# Fitting a nanobody to a thioredoxin-domain protein

A site rich in prolines, glycines and aromatic rings poses a double problem: a binder must cover nonpolar surfaces while finding hydrogen-bond partners for the backbone it buries. Here that site belongs to a thioredoxin domain-containing protein from Myxococcia. All structures and binding outcomes below are computed, not measured.

Target sequence: MKQAASAPPPQAAANDEPAGPENDQTVTKVDPGTSPSRGPKNAPVTMVVFSEFQCPFCSRIKPTLDAIEQEYKGKVRIVFKHFPLDFHQNAKPAAMASMAAAEQGKFWEMHDKLFANQQSLDRASLEKYAQEIGLDMNKFKTALDSNKFASAIEEDVKLGQSVGVNGTPATFINGRKIGGAYPLDTFKKVLEQELAKVKKGA

Starting nanobody: EVQLVESGGGLVQPGGSLRLSCTASGMIYYPNTMGWYRQAPGNQRELAATITTKGRTNYADSVKGRFTISRDKNTVYLQMNSLKPEDTAVYYCHLKLTGIGVLSLDYWGQGTQVTVSS

Structure prediction before any mutation:
Amino acid sequence: MKQAASAPPPQAAANDEPAGPENDQTVTKVDPGTSPSRGPKNAPVTMVVFSEFQCPFCSRIKPTLDAIEQEYKGKVRIVFKHFPLDFHQNAKPAAMASMAAAEQGKFWEMHDKLFANQQSLDRASLEKYAQEIGLDMNKFKTALDSNKFASAIEEDVKLGQSVGVNGTPATFINGRKIGGAYPLDTFKKVLEQELAKVKKGA
Amino acid sequence: EVQLVESGGGLVQPGGSLRLSCTASGMIYYPNTMGWYRQAPGNQRELAATITTKGRTNYADSVKGRFTISRDKNTVYLQMNSLKPEDTAVYYCHLKLTGIGVLSLDYWGQGTQVTVSS
């Protein structure tokens, strides 16, 4: 693909084609369900993020999502949905560990541990993180050994597939999709557009 | 995080040869480009050679015909022949991952010194 159309000059297509997600008004409803979330449940904007703990691009946008939570406090709910990729051997075990933490009220603590340690997601490491965040270890190990959350993770995968998720991360901001890793400004542009619509429609 | 471990640098006389290697930790499942960049003191880091997962190579003009890049999965090699004093630099292994969306991920090794001196 190198330089066949030269990227730096403005292309005539820029006038007639969407440049990115901020120009695509397509809305696909994605039900938050009971998935872990942060921010107010009644926030005017809901971001549903299909994510995966072994995916380096999911880690790449984590600071972006954290900044959005802080900058848009009160206005945005961020919902985490699982989409473990088959070629990442430890993605599903890490997803299971996060849900075992969620049933003990510590999803986001485990979420942050897992993303900070993407090269160490083997079973021994998952147990270490659970202990560091103060989980009941017998309950945690029992949840993992019994695959307690496997069906919840599969439900998220099926939902993601039904709405066109074919890789991670995939973010739906009031149903508007940002497929893949994008700069913070791209997320903010879509967010601000959706905030403006909610105010108008109220 | 992916880590890159370089080896093979050293001191060599003009006209000599060195072979650099770099191994990326773990399994890399994304389309990617591995390669070598170099930096002489006081200069900006510059491309020497790259190779994609499909084997497509790219070389800086200053090394064409003298350097050969090759790869085996997560290990990239740079064969440097007919070395000149101006090839003296720290050589950094580089890995660029591409995914969906517009952002890529770039990883750098710690560098290995190549010194060409008579």

Numbering runs sequentially along each chain, without an antibody scheme. In CDR1, the binder's Y29 rests on target F87 and H88, and its Y30 on target P56, F57 and H88. In CDR3, binder I100, V102 and L103 form backbone hydrogen bonds with target A181, while binder L105 covers target P56, F57 and R60. Each variant is built on, and compared with, the working design, the best so far.

## CDR1 and the CDR3 loop

Does Y29L+V102Y strengthen predicted binding?

Prediction: No, binding gets much weaker. Binder Y29 loses a ring that lay against target F87 and H88, and V102, beside target Y182, gains bulk. No reliable pose emerges, so neither mutation can be singled out.

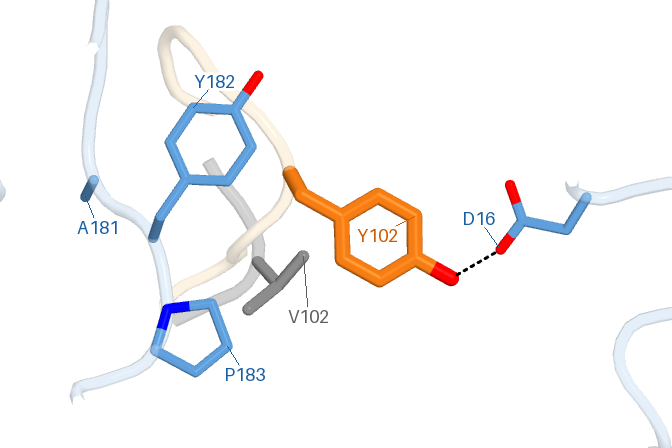
V102Y near target A181, Y182 and P183, with the old side chain gray, the new one orange and target residues blue. These views use one predicted model apiece and draw its polar contacts as dashes; only those that persist from model to model count as bonds in the text.

Should T98Y+L103I be considered a gain-of-binding variant?

Prediction: Yes, it gains binding and becomes the working design. Binder I103 keeps leucine's contacts with target R60, A181, Y182 and P183, including the backbone bond to A181. Binder T98 only grazed target F57; Y98 also brushes target A7 and P8. The pose shifts, but these small contact changes do not explain the gain.

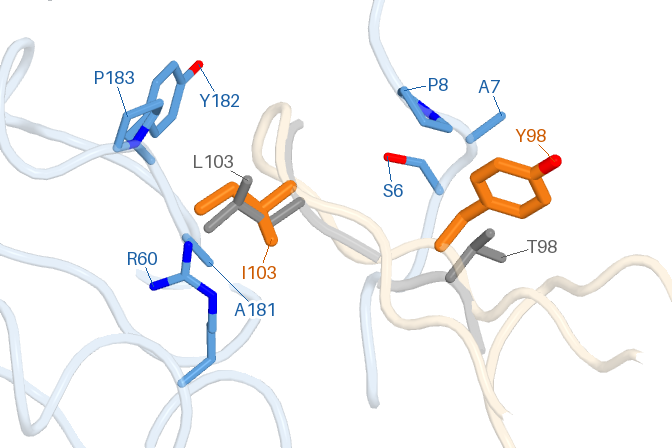
T98Y+L103I with target A7, P8, R60, Y182 and P183.

I need a binder predicted to be at least as good as the working design. Does G99Y+G101I clear that bar?

Prediction: No, it falls far short. Binder G99 lightly touched target F57, and G101 skimmed target P9 and G179 through Y182. With both replaced, the pose is uncertain. Glycine allows tight turns and close approaches, which large side chains may prevent.

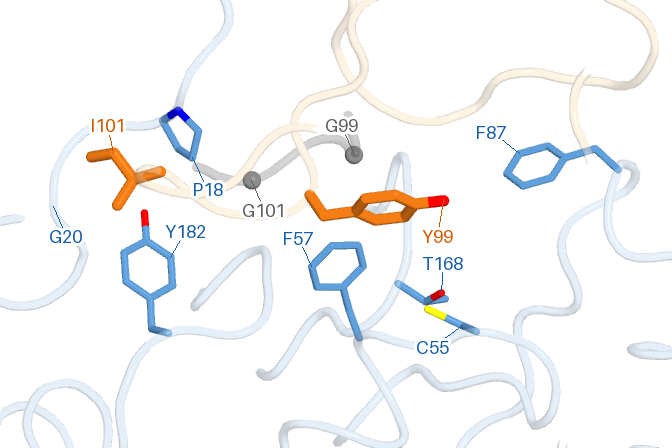
G99Y+G101I with target C55, F57, T168 and Y182.

Does P31D+I100P push the modelled affinity up or down?

Prediction: Up, and both mutations join the working design. Binder position 31 has no stable contact either way. Binder I100 lay over target G167, G179 and G180; P100 covers only G180 but hydrogen-bonds to target A181, necessarily through its carbonyl, since proline lacks a backbone NH. The pose shifts, and binder G101 gains a backbone bond to target G179. Proline may hold the loop in a shape suited to this pairing, though its contribution is not isolated.

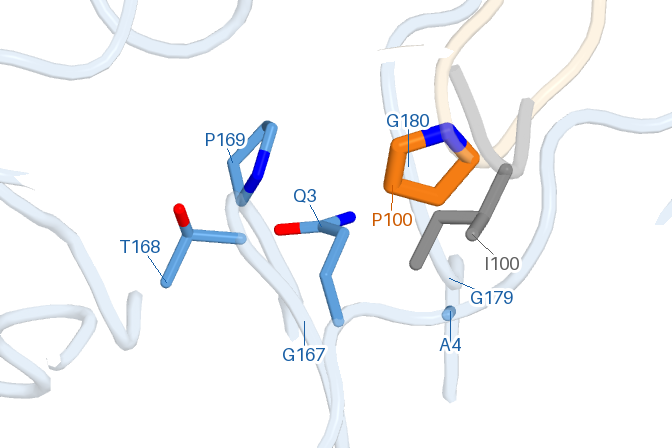
I100P with target G167, T168, G179 and G180.

Does D31M+L97F favor or disfavor predicted binding?

Prediction: It strongly disfavors binding. Binder D31 had no lasting contact and L97 only grazed target F57, yet the variant has no dependable pose. Such slight contacts leave the loss unexplained.

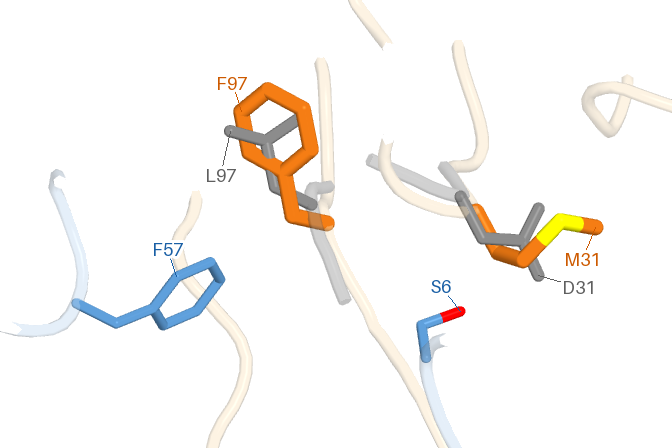
D31M+L97F overlaid on the working design's pose, with target S6 and F57.

How would you characterize the computed outcome of Y98N+G101F?

Prediction: Severely impaired binding. Binder Y98 was marginal against target F57, whereas G101 supplied the backbone bond to target G179. The model finds no convincing placement. A phenyl ring may not fit where the two backbones meet, although the loss of tyrosine could also matter.

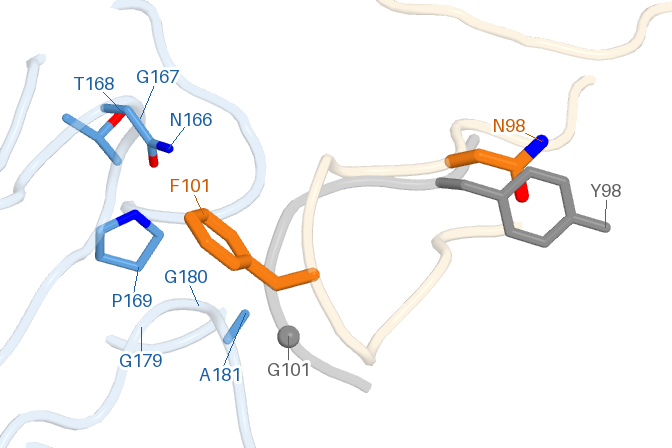
Y98N+G101F with target G167, T168, G179, G180 and A181.

## Contacts around target F87, F57 and R60

Is Y29L+D31Y expected to strengthen binding?

Prediction: No, binding gets weaker. Binder L29 sits on target F87 as tyrosine did. Binder Y31 brushes target A4 and S6, where aspartate had no steady partner, and binder Y98 gains a hydrogen bond to S6 involving the backbone. These additions near the target's N-terminus may not make up for losing a ring against F87.

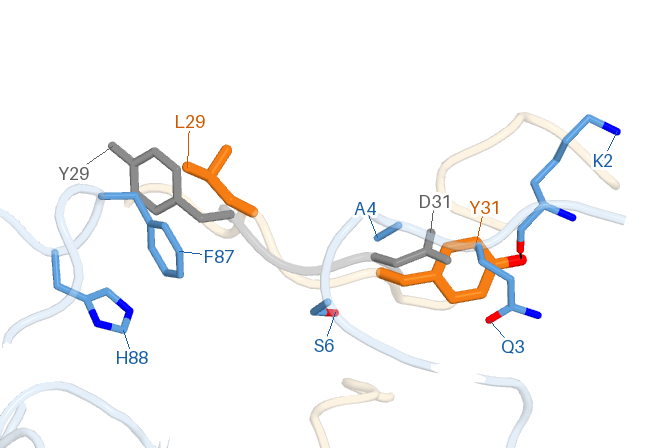
Y29L+D31Y with target A4, S6, F87 and H88.

Does D31G+L105N count as a gain-of-binding variant?

Prediction: No, it loses a great deal of binding. Binder D31 had no regular partner, but L105 covered target P56, F57 and R60. The variant cannot be placed with confidence. A polar amide is plausibly a poor substitute against proline and phenylalanine rings, though glycine could also loosen CDR1.

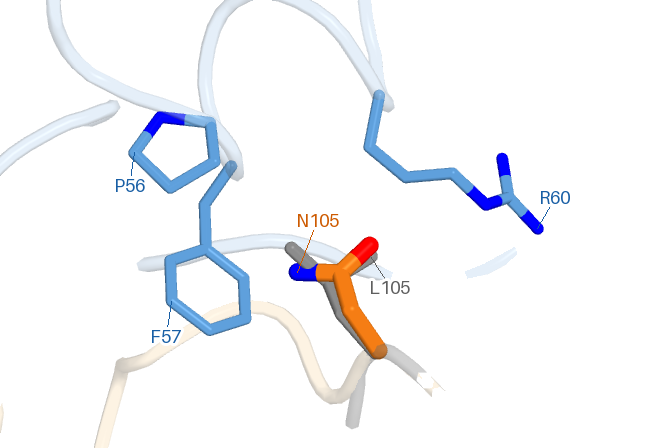
L105N overlaid on the working design's pose, with target P56, F57 and R60.

Can Y98T+I103M at least match the working design?

Prediction: No, it falls well below it. The restored binder T98 grazes target F57 as tyrosine did, and M103 retains isoleucine's contacts with target R60, A181, Y182 and P183. Unchanged partners cannot account for the drop; flexible methionine might fit less snugly, or Y98 might help shape the loop.

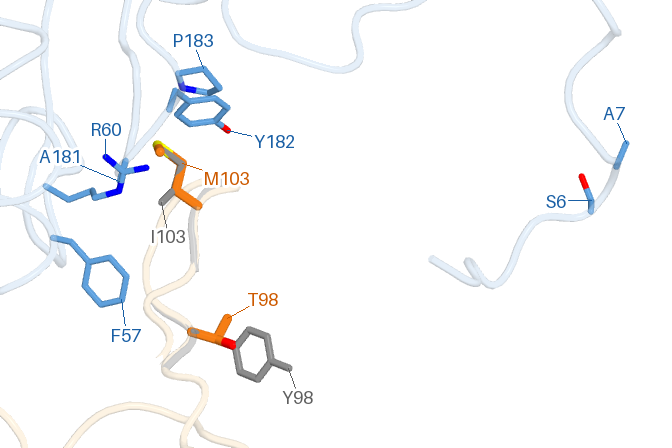
Y98T+I103M with target F57, R60, A181, Y182 and P183.

Which way does G99E+I103M move the predicted affinity?

Prediction: Sharply down. Binder G99 skimmed target F57 and I103 sat between target R60 and P183, but now no trustworthy pose appears. Since M103 kept a pose in the previous variant, suspicion falls on replacing a loop glycine with a charged side chain near an aromatic ring.

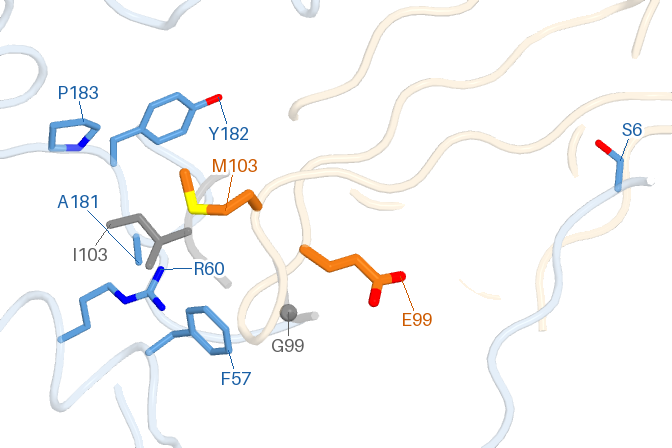
G99E+I103M with target F57, R60, Y182 and P183.

## The target segment from G179 to P183 and its neighbors

Is D31Q+V102Y favorable or unfavorable for modelled binding?

Prediction: Unfavorable. Binder Q31, like aspartate, finds no steady partner. Binder Y102 keeps valine's backbone bond to target A181 and its contact with target Y182, but the bond from binder G101 to target G179 disappears. The larger ring may nudge the neighboring backbone out of alignment.

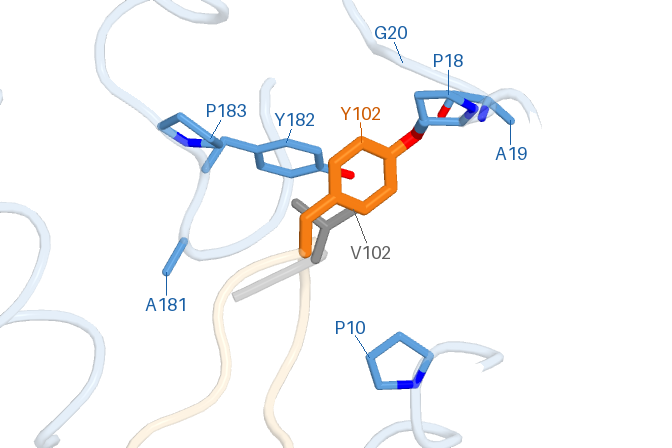
V102Y with target P18, A181, Y182 and P183.

What is the computed outcome of Y29N+I103M?

Prediction: Greatly impaired binding. Binder N29 still meets target F87, and M103 keeps all of isoleucine's partners, so the contacts alone give no reason. Asparagine offers F87 less nonpolar surface than tyrosine, but methionine is suspect too, having now appeared in three much poorer variants.

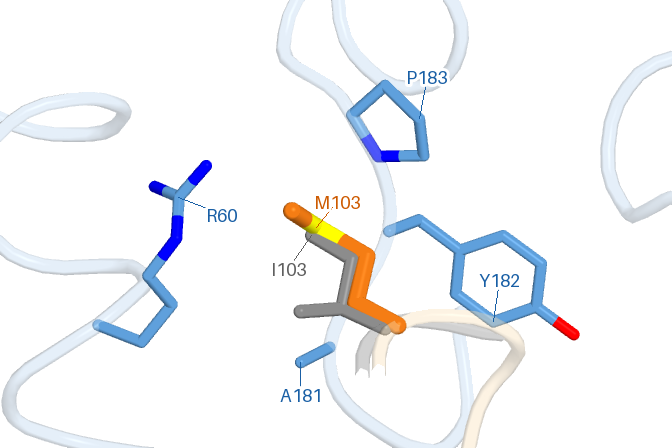
I103M with target R60, A181, Y182 and P183.

Does Y30V+P100Y make the binder hold on more tightly?

Prediction: No, binding becomes far weaker. Binder Y30 spanned target P56, F57 and H88, while P100 lay on target G180 and bonded to A181. No credible pose remains. Valine probably cannot span the same patch, and tyrosine gives up proline's backbone restraint; either could be responsible.

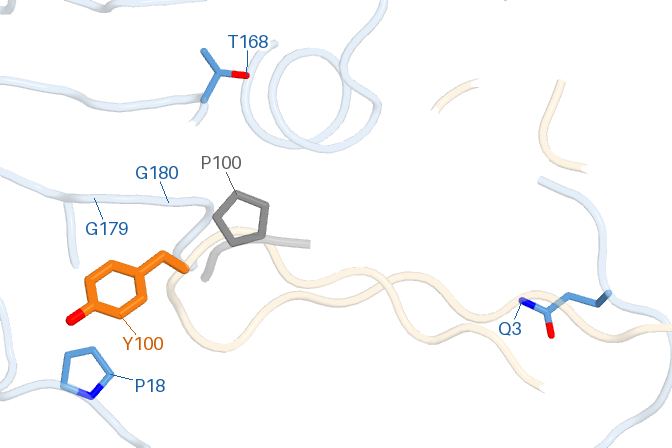
P100Y with target T168, G179 and G180.

Should I103S+L105I be counted as a gain in binding?

Prediction: No, it loses binding heavily. Binder I105 retains leucine's contacts with target P56, F57 and R60. Binder S103 touches target F57 and A181 and hydrogen-bonds to the A181 backbone, but gives up target R60, Y182 and P183. The pose shifts, binder P100 meets target F57, and binder P100, G101 and V102 all lose their backbone bonds. A sizeable side chain at 103 may keep the loop in register.

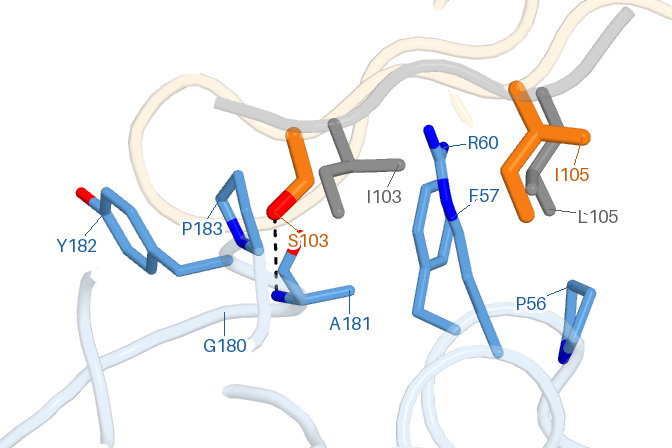
I103S+L105I with target P56, F57, R60, A181 and Y182.

Does D31P+I103E reach the standard of the working design?

Prediction: No, it misses by a wide margin. The restored binder P31, like aspartate, has no stable contact. Binder E103 forms a salt bridge with target R60 and keeps the backbone bond to target A181 and the packing against A181, Y182 and P183, while the pose shifts. The ion pair may not repay the cost of stripping water from a carboxylate in these nonpolar surroundings, though the reversion at 31 could contribute.

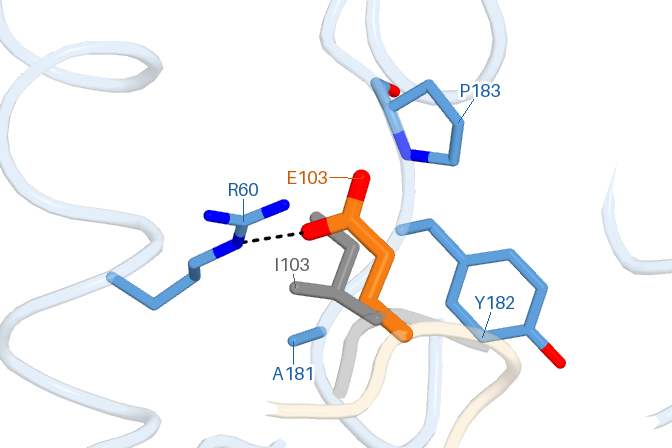
I103E with target R60, A181, Y182 and P183.

## The complete interface

The best design carries P31D+T98Y+I100P+L103I. It is predicted to bind far better than the starting nanobody, with a confidently modelled interface.

Final sequence: EVQLVESGGGLVQPGGSLRLSCTASGMIYYDNTMGWYRQAPGNQRELAATITTKGRTNYADSVKGRFTISRDKNTVYLQMNSLKPEDTAVYYCHLKLYGPGVISLDYWGQGTQVTVSS

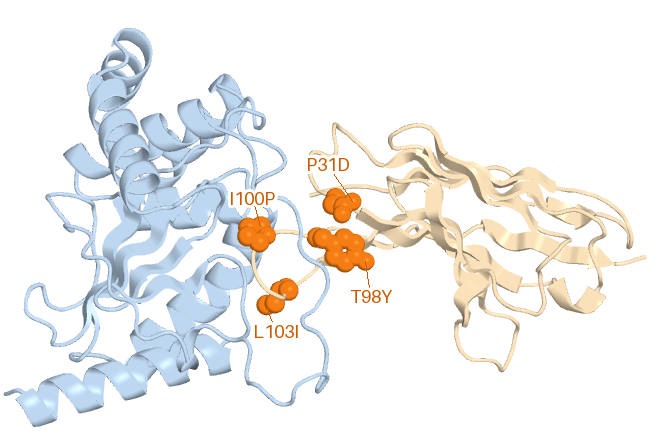
The final complex, with the target pale blue, the binder pale orange and side chains that differ from the start as orange spheres.

What does this target want from a binder? The predictions favor a CDR3 that pairs with its backbone: binder P100, V102 and I103 bond to target A181, and binder G101 to target G179. That suits proline at 100, glycine at 99 and 101, compact valine against target Y182, and a branched hydrophobic residue at 103 between target R60 and P183. They also favor an aliphatic binder residue at 105 over target P56 and F57, and tyrosines at 29 and 30 against target F87 and the P56, F57 and H88 patch. Binder D31 and Y98 are retained without a clear contact role.

Because mutations came in pairs, single-position preferences remain inferences. The predictions argue against replacing the CDR3 glycines, enlarging 102, shrinking the CDR1 tyrosines, or placing methionine at 103 or polar residues at 103 or 105, even when a salt bridge is on offer.